# An antibody Fv against the C. elegans CSL4 homolog

The starting design was an antibody Fv, modelled with its heavy and light chain loops gathered around a loop and the adjoining strands of its target, the exosome complex component CSL4 homolog (exos-1) of Caenorhabditis elegans.

Target sequence: MLAETLVAPGDKVLDAIGEYRMGKGLYEANRRIFASVAGFVNVYGFRDKSDNLVQVIEVRRSEDQLDNELLPFHGAIVTAKVMAVGLRFAKCDIISIGDKVYKKRFSALLPKKKLRPLEPELSEPFKNFVRPNDYILAKVCEDAEIKDKFVLSIAEDELGVVLCRGRFGEPMQKVDWNTVVSTRTGKTEPRKMAKVPQKCTLPTQSVA

Starting design: VH: EVQLVQSGAEVKKPGESLKISCKASGYSFTSYWIGWVRQMPGKGLEWMGIIYPGDSETNYAGKFKDQVTISADKSISTAYLQWSSLKASDTAMYYCARFYDNYYGYFDLWGQGTLVTVSS VL: DIQMTQSPSSLSASVGDRVTITCRASQSISSYLNWYQQKPGKAPKLLIYAASSLQSGVPSRFSGSGSGTDFTFTISSLQPEDIATYYCQQEYSTPYTFGQGTKVEIK

Structure prediction before any mutation:
């Protein structure tokens, strides 16, 4: 299940496309993005031929779900929902692999040590990275120490939060790699956001 | 041997401060969480909060946040639960317990409890 | 916070009886549920973790099952030493809340 973000034709999905590639089931009007079909909002990622992570937002019909006999494989890029945050692990459900949405979610764990590359201990609270109900792009790890669960990583810059909501259920917008802002209140929250690789080279704007 | 030994029973008046202790022995103190669990007279168990002594990270249940302070001194392998101003409603048994947190989490080692009585 | 509701609050049974205690979570907690035994005047003791995994040294008459919101704890043949209060605890999301407890007595 893509989750609780079910839309009907004409529902607003995003205030702006941002750096996502627009996928199926969407259209743009008045610089806003709307569902063109009934279905579930999904964000997925894949690596293009140049090894850049491309992020796509779409609306999928429930009828296009993948058979759950095809397990998430190690190294795959998956979309997962953060279900709960514990002390050293976030409990997640794997929703999809690439553009293929599973009929039945797979349980997974996101260890605190997999939130950033090669850091043995993080001093920051888990909530500064992910929160319950966030949707993340993650990599399935080859960590064999967890035989009953998939293990996820968002340590790569291009992995992390792709969709999240504020305390009132409102969509949050990316400010930078570590911050989102409420579309309703203007207040910011920390997150580890998935960076979108820029294909179009703009002159570097000095951050001065 | 592996154990948690808590400080002795306390009798206090409302408004007084209190710091009770939980001394660990027989295992690596900095490698496990230590939690505090309240049990009011005749009532069930309540998860108060927890500390990771290795980096002092804490997590509190909302009803206890700002009501108590959980701390640890890793040089003497001791965790603490502290009140700045006790209330009669703080009368309870307080347990410390080691929390194992490796994919599944649970309290696998418990202190003997510290009875705190707050009365005028 | 996830609320954990145990049923019954107390029960009385004969030695040898099968005893069943239920625990319901206010939302799905997958299988992140623990069961503890607290004998009168003693600290709690872990019996079962991960809904169904028996802790080392715990007698095989104790078992647990369930997933999602509904969980069951069973003593297959009640013994005199099983007089205690039994607590479920979720460890899905902090705070790791306990159920209110089920007191088990011998008739």
């Amino acid at each position: 299940m893509l989750a609780e973000t079910l839309v009907a034709p004409g529902d607003k999905v995003l205030d702006a496309i941002g750096e996502y590639r627009m996928g199926k089931g969407l259209y743009e009007a008045n610089r806003r993005i709307f569902a063109s079909v009934a279905g579930f909002v999904n964000v997925y990622g894949f690596r293009d031929k140049s090894d850049n992570l491309v992020q796509v937002i779409e609306v999928r019909r429930s009828e296009d779900q993948l058979d759950n006999e095809l397990l998430p494989f190690h190294g795959a890029i998956v979309t997962a929902k953060v279900m709960a945050v514990g002390l050293r692990f976030a409990k997640c459900d794997i929703i999809s692999i690439g553009d293929k949405v599973y009929k039945k979610r797979f349980s997974a764990l996101l260890p605190k040590k997999k939130l950033r590359p090669l850091e043995p201990e993080l001093s920051e609270p888990f909530k500064n990275f992910v929160r319950p109900n966030d949707y993340i792009l993650a990599k399935v790890c080859e960590d064999a120490e967890i035989k009953d669960k998939f293990v996820l990583s968002i340590a790569e810059d291009e992995l992390g939060v792709v969709l999240c909501r504020g305390r009132f259920g409102e969509p949050m917008q990316k400010v930078d790699w570590n911050t989102v802002v409420s579309t309703r209140t203007g207040k910011t929250e920390p997150r580890k956001m998935a960076k979108v690789p820029q294909k179009c080279t703009l002159p570097t704007q000095s951050v001065a | 041997e592996v154990q948690l030994v808590q400080s002795g029973a306390e009798v206090k008046k409302p408004g007084e401060s209190l710091k009770i202790s939980c001394k660990a022995s027989g295992y690596s103190f900095t490698s496990y969480w230590i939690g505090w669990v309240r049990q009011m007279p005749g009532k069930g168990l309540e998860w108060m909060g927890i500390i990771y002594p290795g980096d002092s990270e804490t997590n509190y249940a909302g009803k206890f946040k700002d009501q108590v302070t959980i701390s640890a001194d890793k040089s003497i392998s001791t965790a603490y639960l502290q009140w700045s101003s006790l209330k009669a409603s703080d009368t309870a048994m307080y347990y410390c317990a080691r929390f194992y947190d490796n994919y599944y989490g649970y309290f696998d080692l418990w202190g003997q409890g510290t009875l705190v009585t707050v009365s005028s | 916070d996830i609320q954990m509701t145990q049923s019954p609050s107390s029960l009385s049974a004969s030695v040898g009886d099968r005893v069943t205690i239920t625990c319901r979570a206010s939302q799905s907690i997958s299988s992140y549920l623990n069961w503890y035994q607290q004998k009168p005047g003693k600290a709690p003791k872990l019996l079962i973790y991960a809904a169904s995994s028996l802790q080392s040294g715990v007698p095989s008459r104790f078992s647990g099952s369930g997933s999602g919101t509904d969980f069951t704890f069973t003593i297959s043949s009640l013994q005199p030493e099983d007089i205690a209060t039994y607590y479920c605890q979720q460890e899905y999301s902090t705070p790791y809340t306990f159920g209110q407890g089920t007191k088990v007595e011998i008739k």

Every structure and change in binding described here was predicted, not measured. Binder residues carry H: or L: for the heavy or light chain, and target residues have no prefix. Numbering runs sequentially along each chain, not by an antibody scheme.

At the outset, the target's Leu87 lay among H:Trp33, H:Ile50, H:Asn59, H:Phe99, L:Thr94 and L:Tyr96. Next door, Arg88 formed salt bridges with H:Asp55 and H:Glu57, while its backbone hydrogen-bonded to H:Asp101. Further along, Lys91 paired with L:Glu91. Each mutant was built on the best design so far, the template, and compared with it.

1. With H:E57D, H:G105S and L:S93D, predicted affinity probably sank below the template's. The shorter acid at H:57, in CDR-H2, kept its salt bridge to Arg88 but lost the one to Lys112. H:Ser105 only grazed Lys91, and L:Asp93 found no steady partner. The pose also shifted, moving H:Tyr103 from Phe89 and Ile146 toward Lys91 and Ser107. The starting design remained the template.

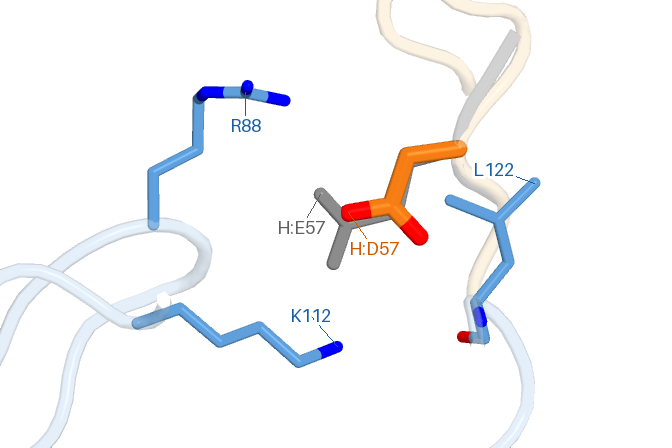
H:E57D with target Arg88, Lys112 and Leu122, the old binder laid onto the new pose; the old side chain is gray, the new one orange and the target's residues blue. Each close-up shows one of several predicted models, with close polar atoms joined by dashes; the text goes by what most predictions agree on, which may be fewer bonds.

2. For H:Y52A, H:E57Q, H:Y103W and L:Y32I, the computed verdict was a probably impaired binder. In a different pose, the large H:Trp103 lay against Phe89, Leu109, Pro111 and their neighbours and hydrogen-bonded to Asp143. But Arg88 lost both the ring of H:Tyr52 and the charge of H:Glu57, and L:32 left Lys91. Those losses may have outweighed the tryptophan's broad contact.

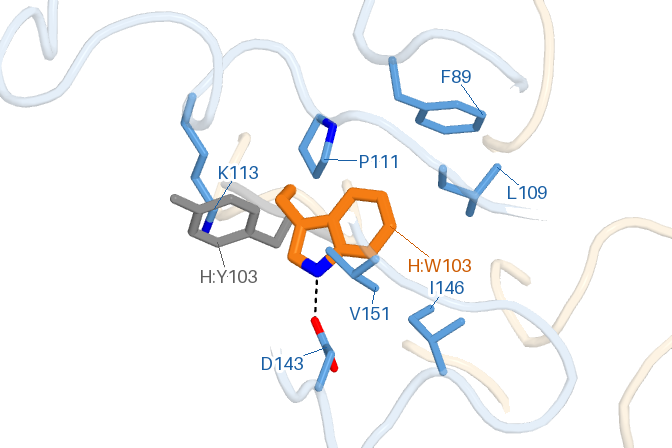
H:Y103W, overlaid in the new pose, with target Phe89, Leu109, Pro111, Asp143 and Ile146.

3. With H:W33M, H:E57R, H:D101E and L:Y92A, predicted binding went down sharply. The mutant could not be placed reliably, so only the old contacts offered clues. H:Trp33 had covered Leu87 and Arg88, L:Tyr92 had rested against Ala84 and Lys91, and H:Glu57 had paired with positive residues that an arginine would tend to repel. No single substitution could be blamed.

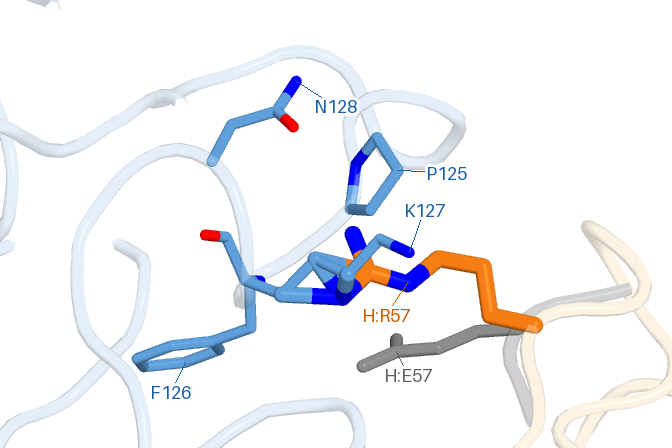
H:E57R, with the old binder overlaid, and target Pro125, Phe126, Lys127 and Asn128.

4. The H:E57N, H:N102L and L:S93D mutant looked like a far worse binder in the prediction, and its position on the target was uncertain. H:Asn102 and L:Ser93 had made only glancing contact, whereas H:Glu57 had bridged to Arg88 and Lys112. Losing that charge was a plausible cause, though it was not tested alone.

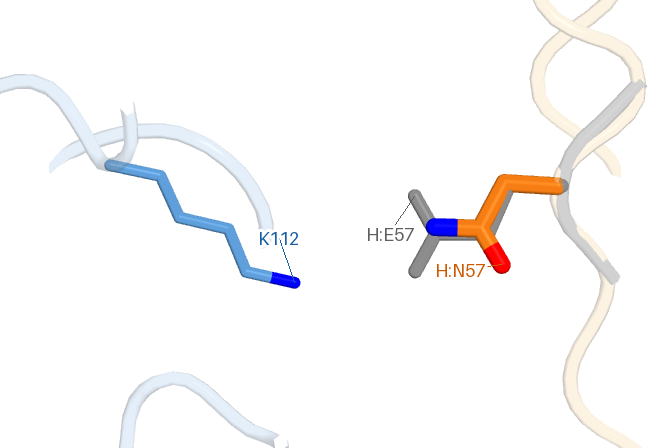
H:E57N, with the old binder overlaid, and target Lys112.

5. The predicted affinity conferred by H:E57D, H:G105S, L:S28D, L:S93D and L:T94Y exceeded the template's. H:Asp57 held Arg88 and touched Leu122, while H:Ser105 gave Lys91 a hydrogen bond that glycine had not. In a shifted pose, the H:Asn102 backbone also bonded to Lys91, and H:Tyr103 to Asp93. Only L:S28D and L:T94Y separated this mutant from the first, yet L:Asp28 had no steady contact and L:Tyr94 met Leu87 as threonine had, so their own contacts did not explain the difference. This mutant became the template.

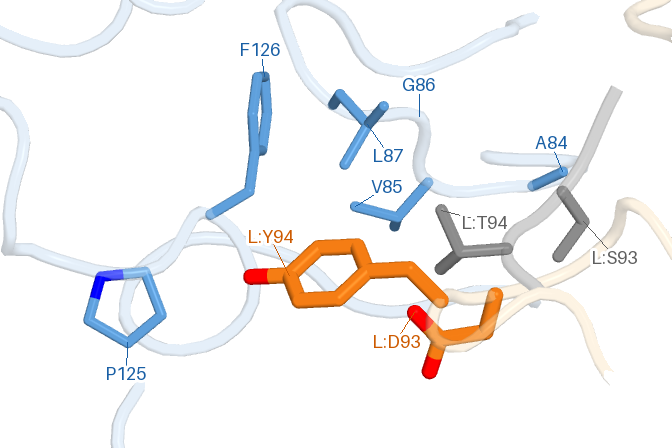
L:T94Y and L:S93D with target Ala84 through Leu87, Pro125 and Phe126.

6. With H:I50Y, H:N59W, H:Y103K, H:S105L and L:Y92H, modelled affinity fell far below the template's. Leucine at H:105 had no hydroxyl to offer Lys91, and lysine at H:103 gave up the tyrosine's contacts with Asp93 and Ser107. In CDR-H2, both acids lost their salt bridges to Arg88, perhaps displaced by the bulkier rings at H:50 and H:59.

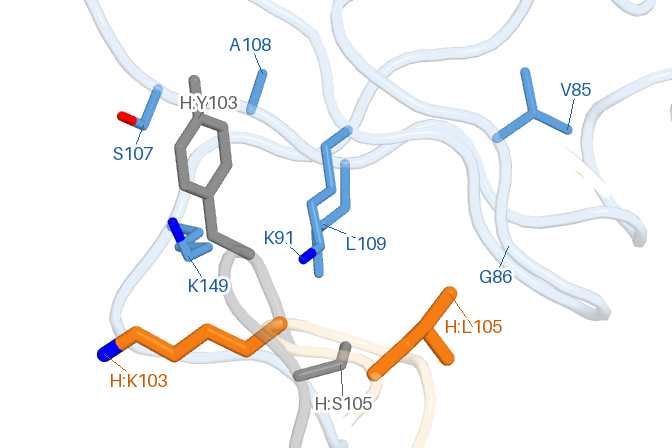
H:Y103K and H:S105L with target Val85, Gly86, Lys91, Ser107 and Lys149.

7. For H:D101K, H:Y103Q, H:S105A and L:E91Y, the predicted verdict was a severely impaired binder. No dependable pose emerged. The substitutions removed the hydroxyl and carboxylate that had held Lys91, along with the tyrosine ring beside it. They also added a positive charge to a loop that had faced a basic patch, which may have compounded the damage.

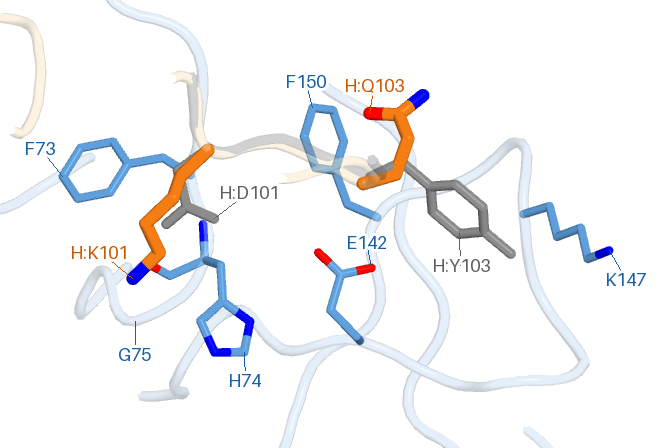
H:Y103Q and H:D101K, with the old binder overlaid, and target Phe73, His74, Glu142, Lys147 and Phe150.

8. With H:D101E, H:S105N, H:L109Y, L:D93E and L:Y94T, computed binding went up greatly. In CDR-H3, H:Asp101 had simply leaned on Phe89. Glutamate, one methylene longer, lay along Leu87, Arg88 and Phe89 and hydrogen-bonded to their backbone. That reach seemed the likeliest source of the gain, although it was not isolated. H:Asn105 kept the bond to Lys91, L:Thr94 stayed on Leu87, and neither H:Tyr109 nor L:Glu93 made lasting contact. Despite losing the L:Glu91 salt bridge, this mutant became the template.

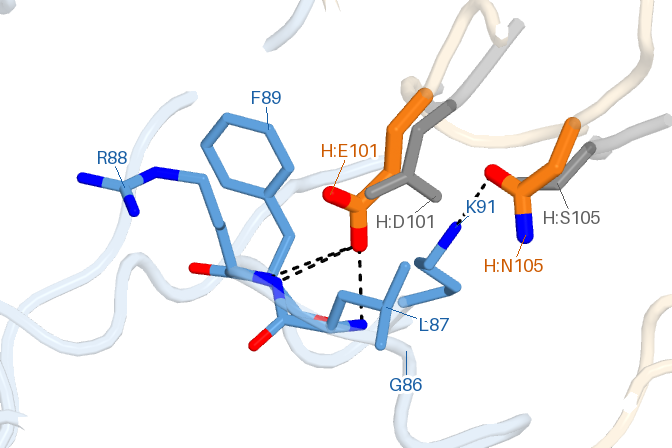
H:D101E and H:S105N with target Gly86 through Phe89 and Lys91.

9. The L:T94L mutant looked neither better nor worse than the template in predicted binding. This CDR-L3 residue touched Leu87 before and after, while L:Tyr96 lost its contact there. The larger, greasier side chain may merely have traded one contact for another, and threonine was retained.

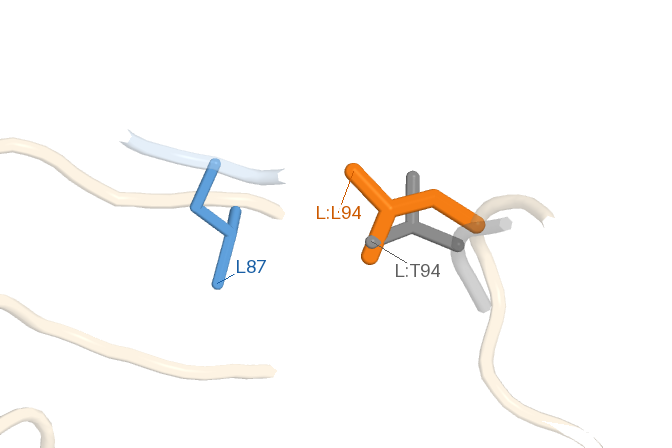
L:T94L with target Leu87.

10. The affinity expected from H:D55Y, H:D57Q and L:Y32V trailed the template's by a wide margin, and the model settled on no trustworthy placement. Both acids that had paired with Arg88 were gone, as was the CDR-L1 ring that had covered Ala84 and Lys91. Either kind of loss could have mattered.

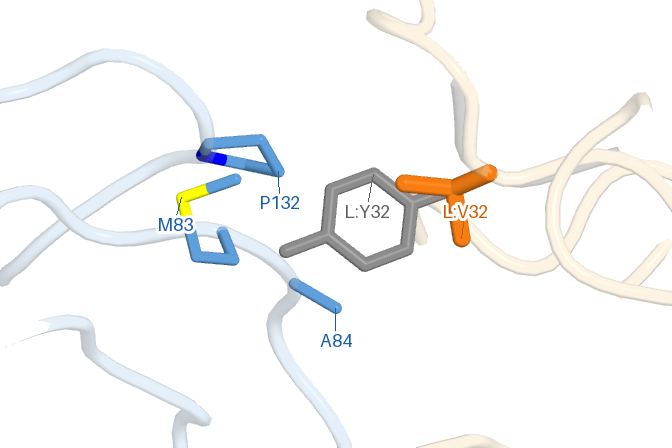
L:Y32V, with the old binder overlaid, and target Met83, Ala84 and Pro132.

11. With H:D57E, H:N105S and L:S52D, predicted affinity rose above the template's. The substituted positions explained little: H:57 still met Arg88 and Leu122, H:105 still bonded to Lys91, and L:52, in CDR-L2, still lacked a steady partner. Elsewhere, however, L:Glu91 regained its salt bridge to Lys91, and the backbone bond to that lysine passed from H:Asn102 to H:Tyr103. The benefit may therefore have been indirect. All three substitutions were carried forward.

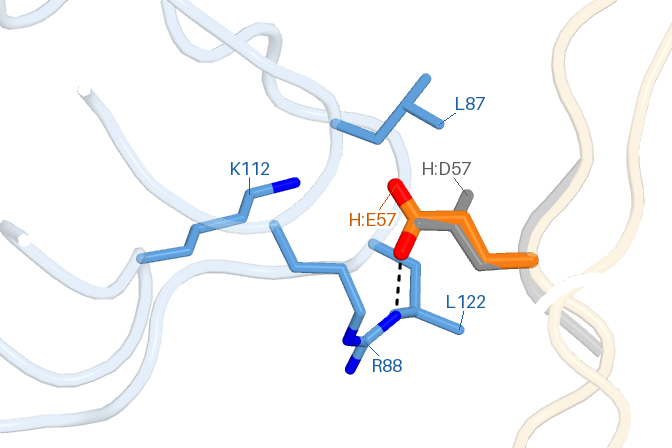
H:D57E with target Leu87, Arg88, Lys112 and Leu122.

12. For H:D55F, H:N102R and L:Y32V, the modelled verdict was a much weaker binder. H:Phe55 could lie against Arg88 but could not pair with its charge, and L:Val32 no longer reached Met83, Ala84 or Lys91. At H:102, a hydrogen bond to Asp148 gave way to a salt bridge with Glu145 and contact with Phe89. Meanwhile H:Ile50 and H:Phe99 came away from Leu87, so gains at the edge apparently could not repay losses at the centre.

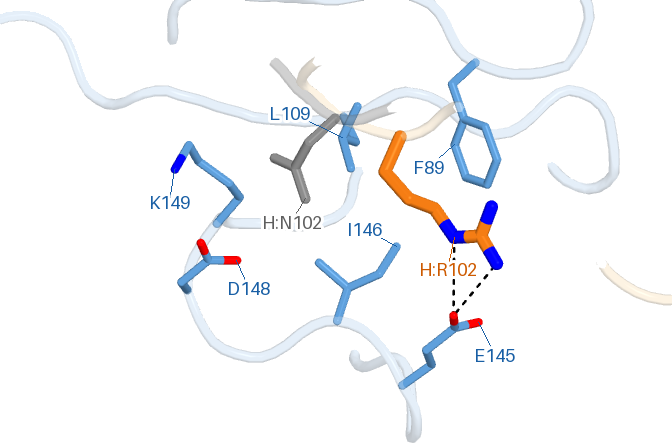
H:N102R with target Phe89, Leu109, Glu145, Ile146, Asp148 and Lys149.

13. With H:E101D and L:Y92W, predicted binding dropped steeply, leaving no pose worth interpreting. H:Glu101 had gripped the backbone of Leu87 and Arg88, and a penalty for shortening it would fit mutant 8. But tryptophan might also have been too bulky where L:Tyr92 had met Ala84 and Pro132, and the two effects could not be separated.

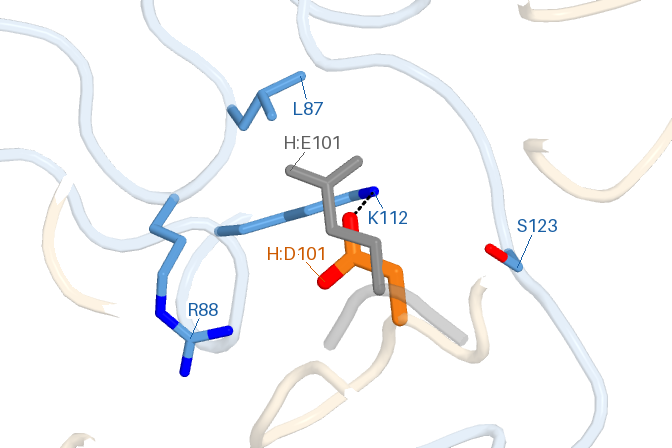
H:E101D, with the old binder overlaid, and target Leu87, Arg88, Lys112 and Ser123.

14. The H:E57D, H:Y104F and L:D52S mutant looked about level with the template in computed affinity. H:Asp57 let go of Leu122 but kept the Arg88 salt bridge. H:104 only brushed Lys91 with or without its hydroxyl, and L:52 made no stable contact either way. The template stayed as it was.

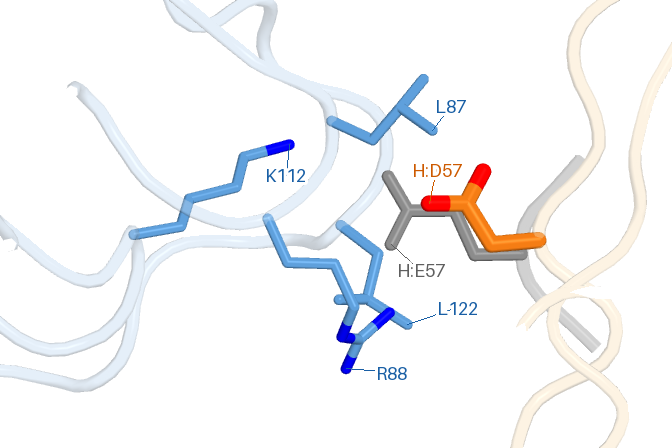
H:E57D with target Leu87, Arg88, Lys112 and Leu122.

The best design overall was mutant 11, which had a confidently modelled interface and was predicted to bind far better than the start. Its net substitutions were H:D101E, H:G105S, H:L109Y, L:S28D, L:S52D and L:S93E.

Final design: VH: EVQLVQSGAEVKKPGESLKISCKASGYSFTSYWIGWVRQMPGKGLEWMGIIYPGDSETNYAGKFKDQVTISADKSISTAYLQWSSLKASDTAMYYCARFYENYYSYFDYWGQGTLVTVSS VL: DIQMTQSPSSLSASVGDRVTITCRASQDISSYLNWYQQKPGKAPKLLIYAADSLQSGVPSRFSGSGSGTDFTFTISSLQPEDIATYYCQQEYETPYTFGQGTKVEIK

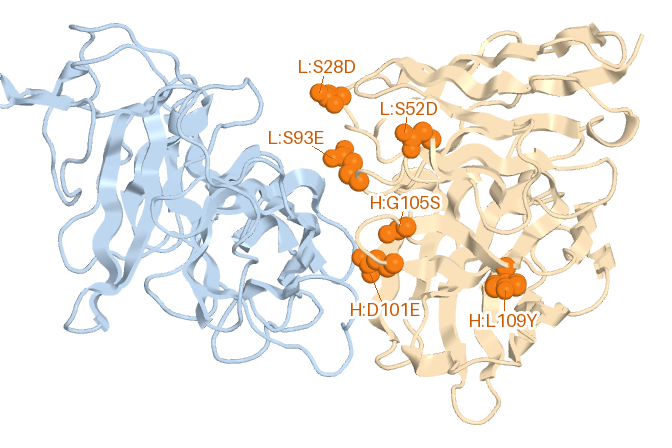
The whole final complex, with the target pale blue, the binder pale orange and the side chains that differ from the start as orange spheres.

What did this target want from a binder? The predictions favored a close hold on Leu87, Arg88 and Lys91. Leu87 suited a largely hydrophobic pocket built from H:Trp33, H:Ile50, H:Phe99 and L:Tyr96, with threonine and leucine serving about equally at L:94. Arg88 suited the ring of H:Tyr52 and acids at H:55 and H:57, where either aspartate or glutamate could serve at H:57. Glutamate was favored at H:101, apparently for its reach to the target loop's backbone, though it did not rescue mutant 3. Around Lys91, the predictions favored an acid at L:91, a small hydrogen-bonding side chain at H:105 and tyrosines at H:103 and L:32, with another tyrosine at L:92 against Ala84.

The predictions disfavored mutants that neutralized or reversed the CDR-H2 acids, replaced those tyrosines, or put positive charges into CDR-H3. Because these substitutions came in groups, each warning was an inference, but together they argued against trading the central contacts for new ones at the rim.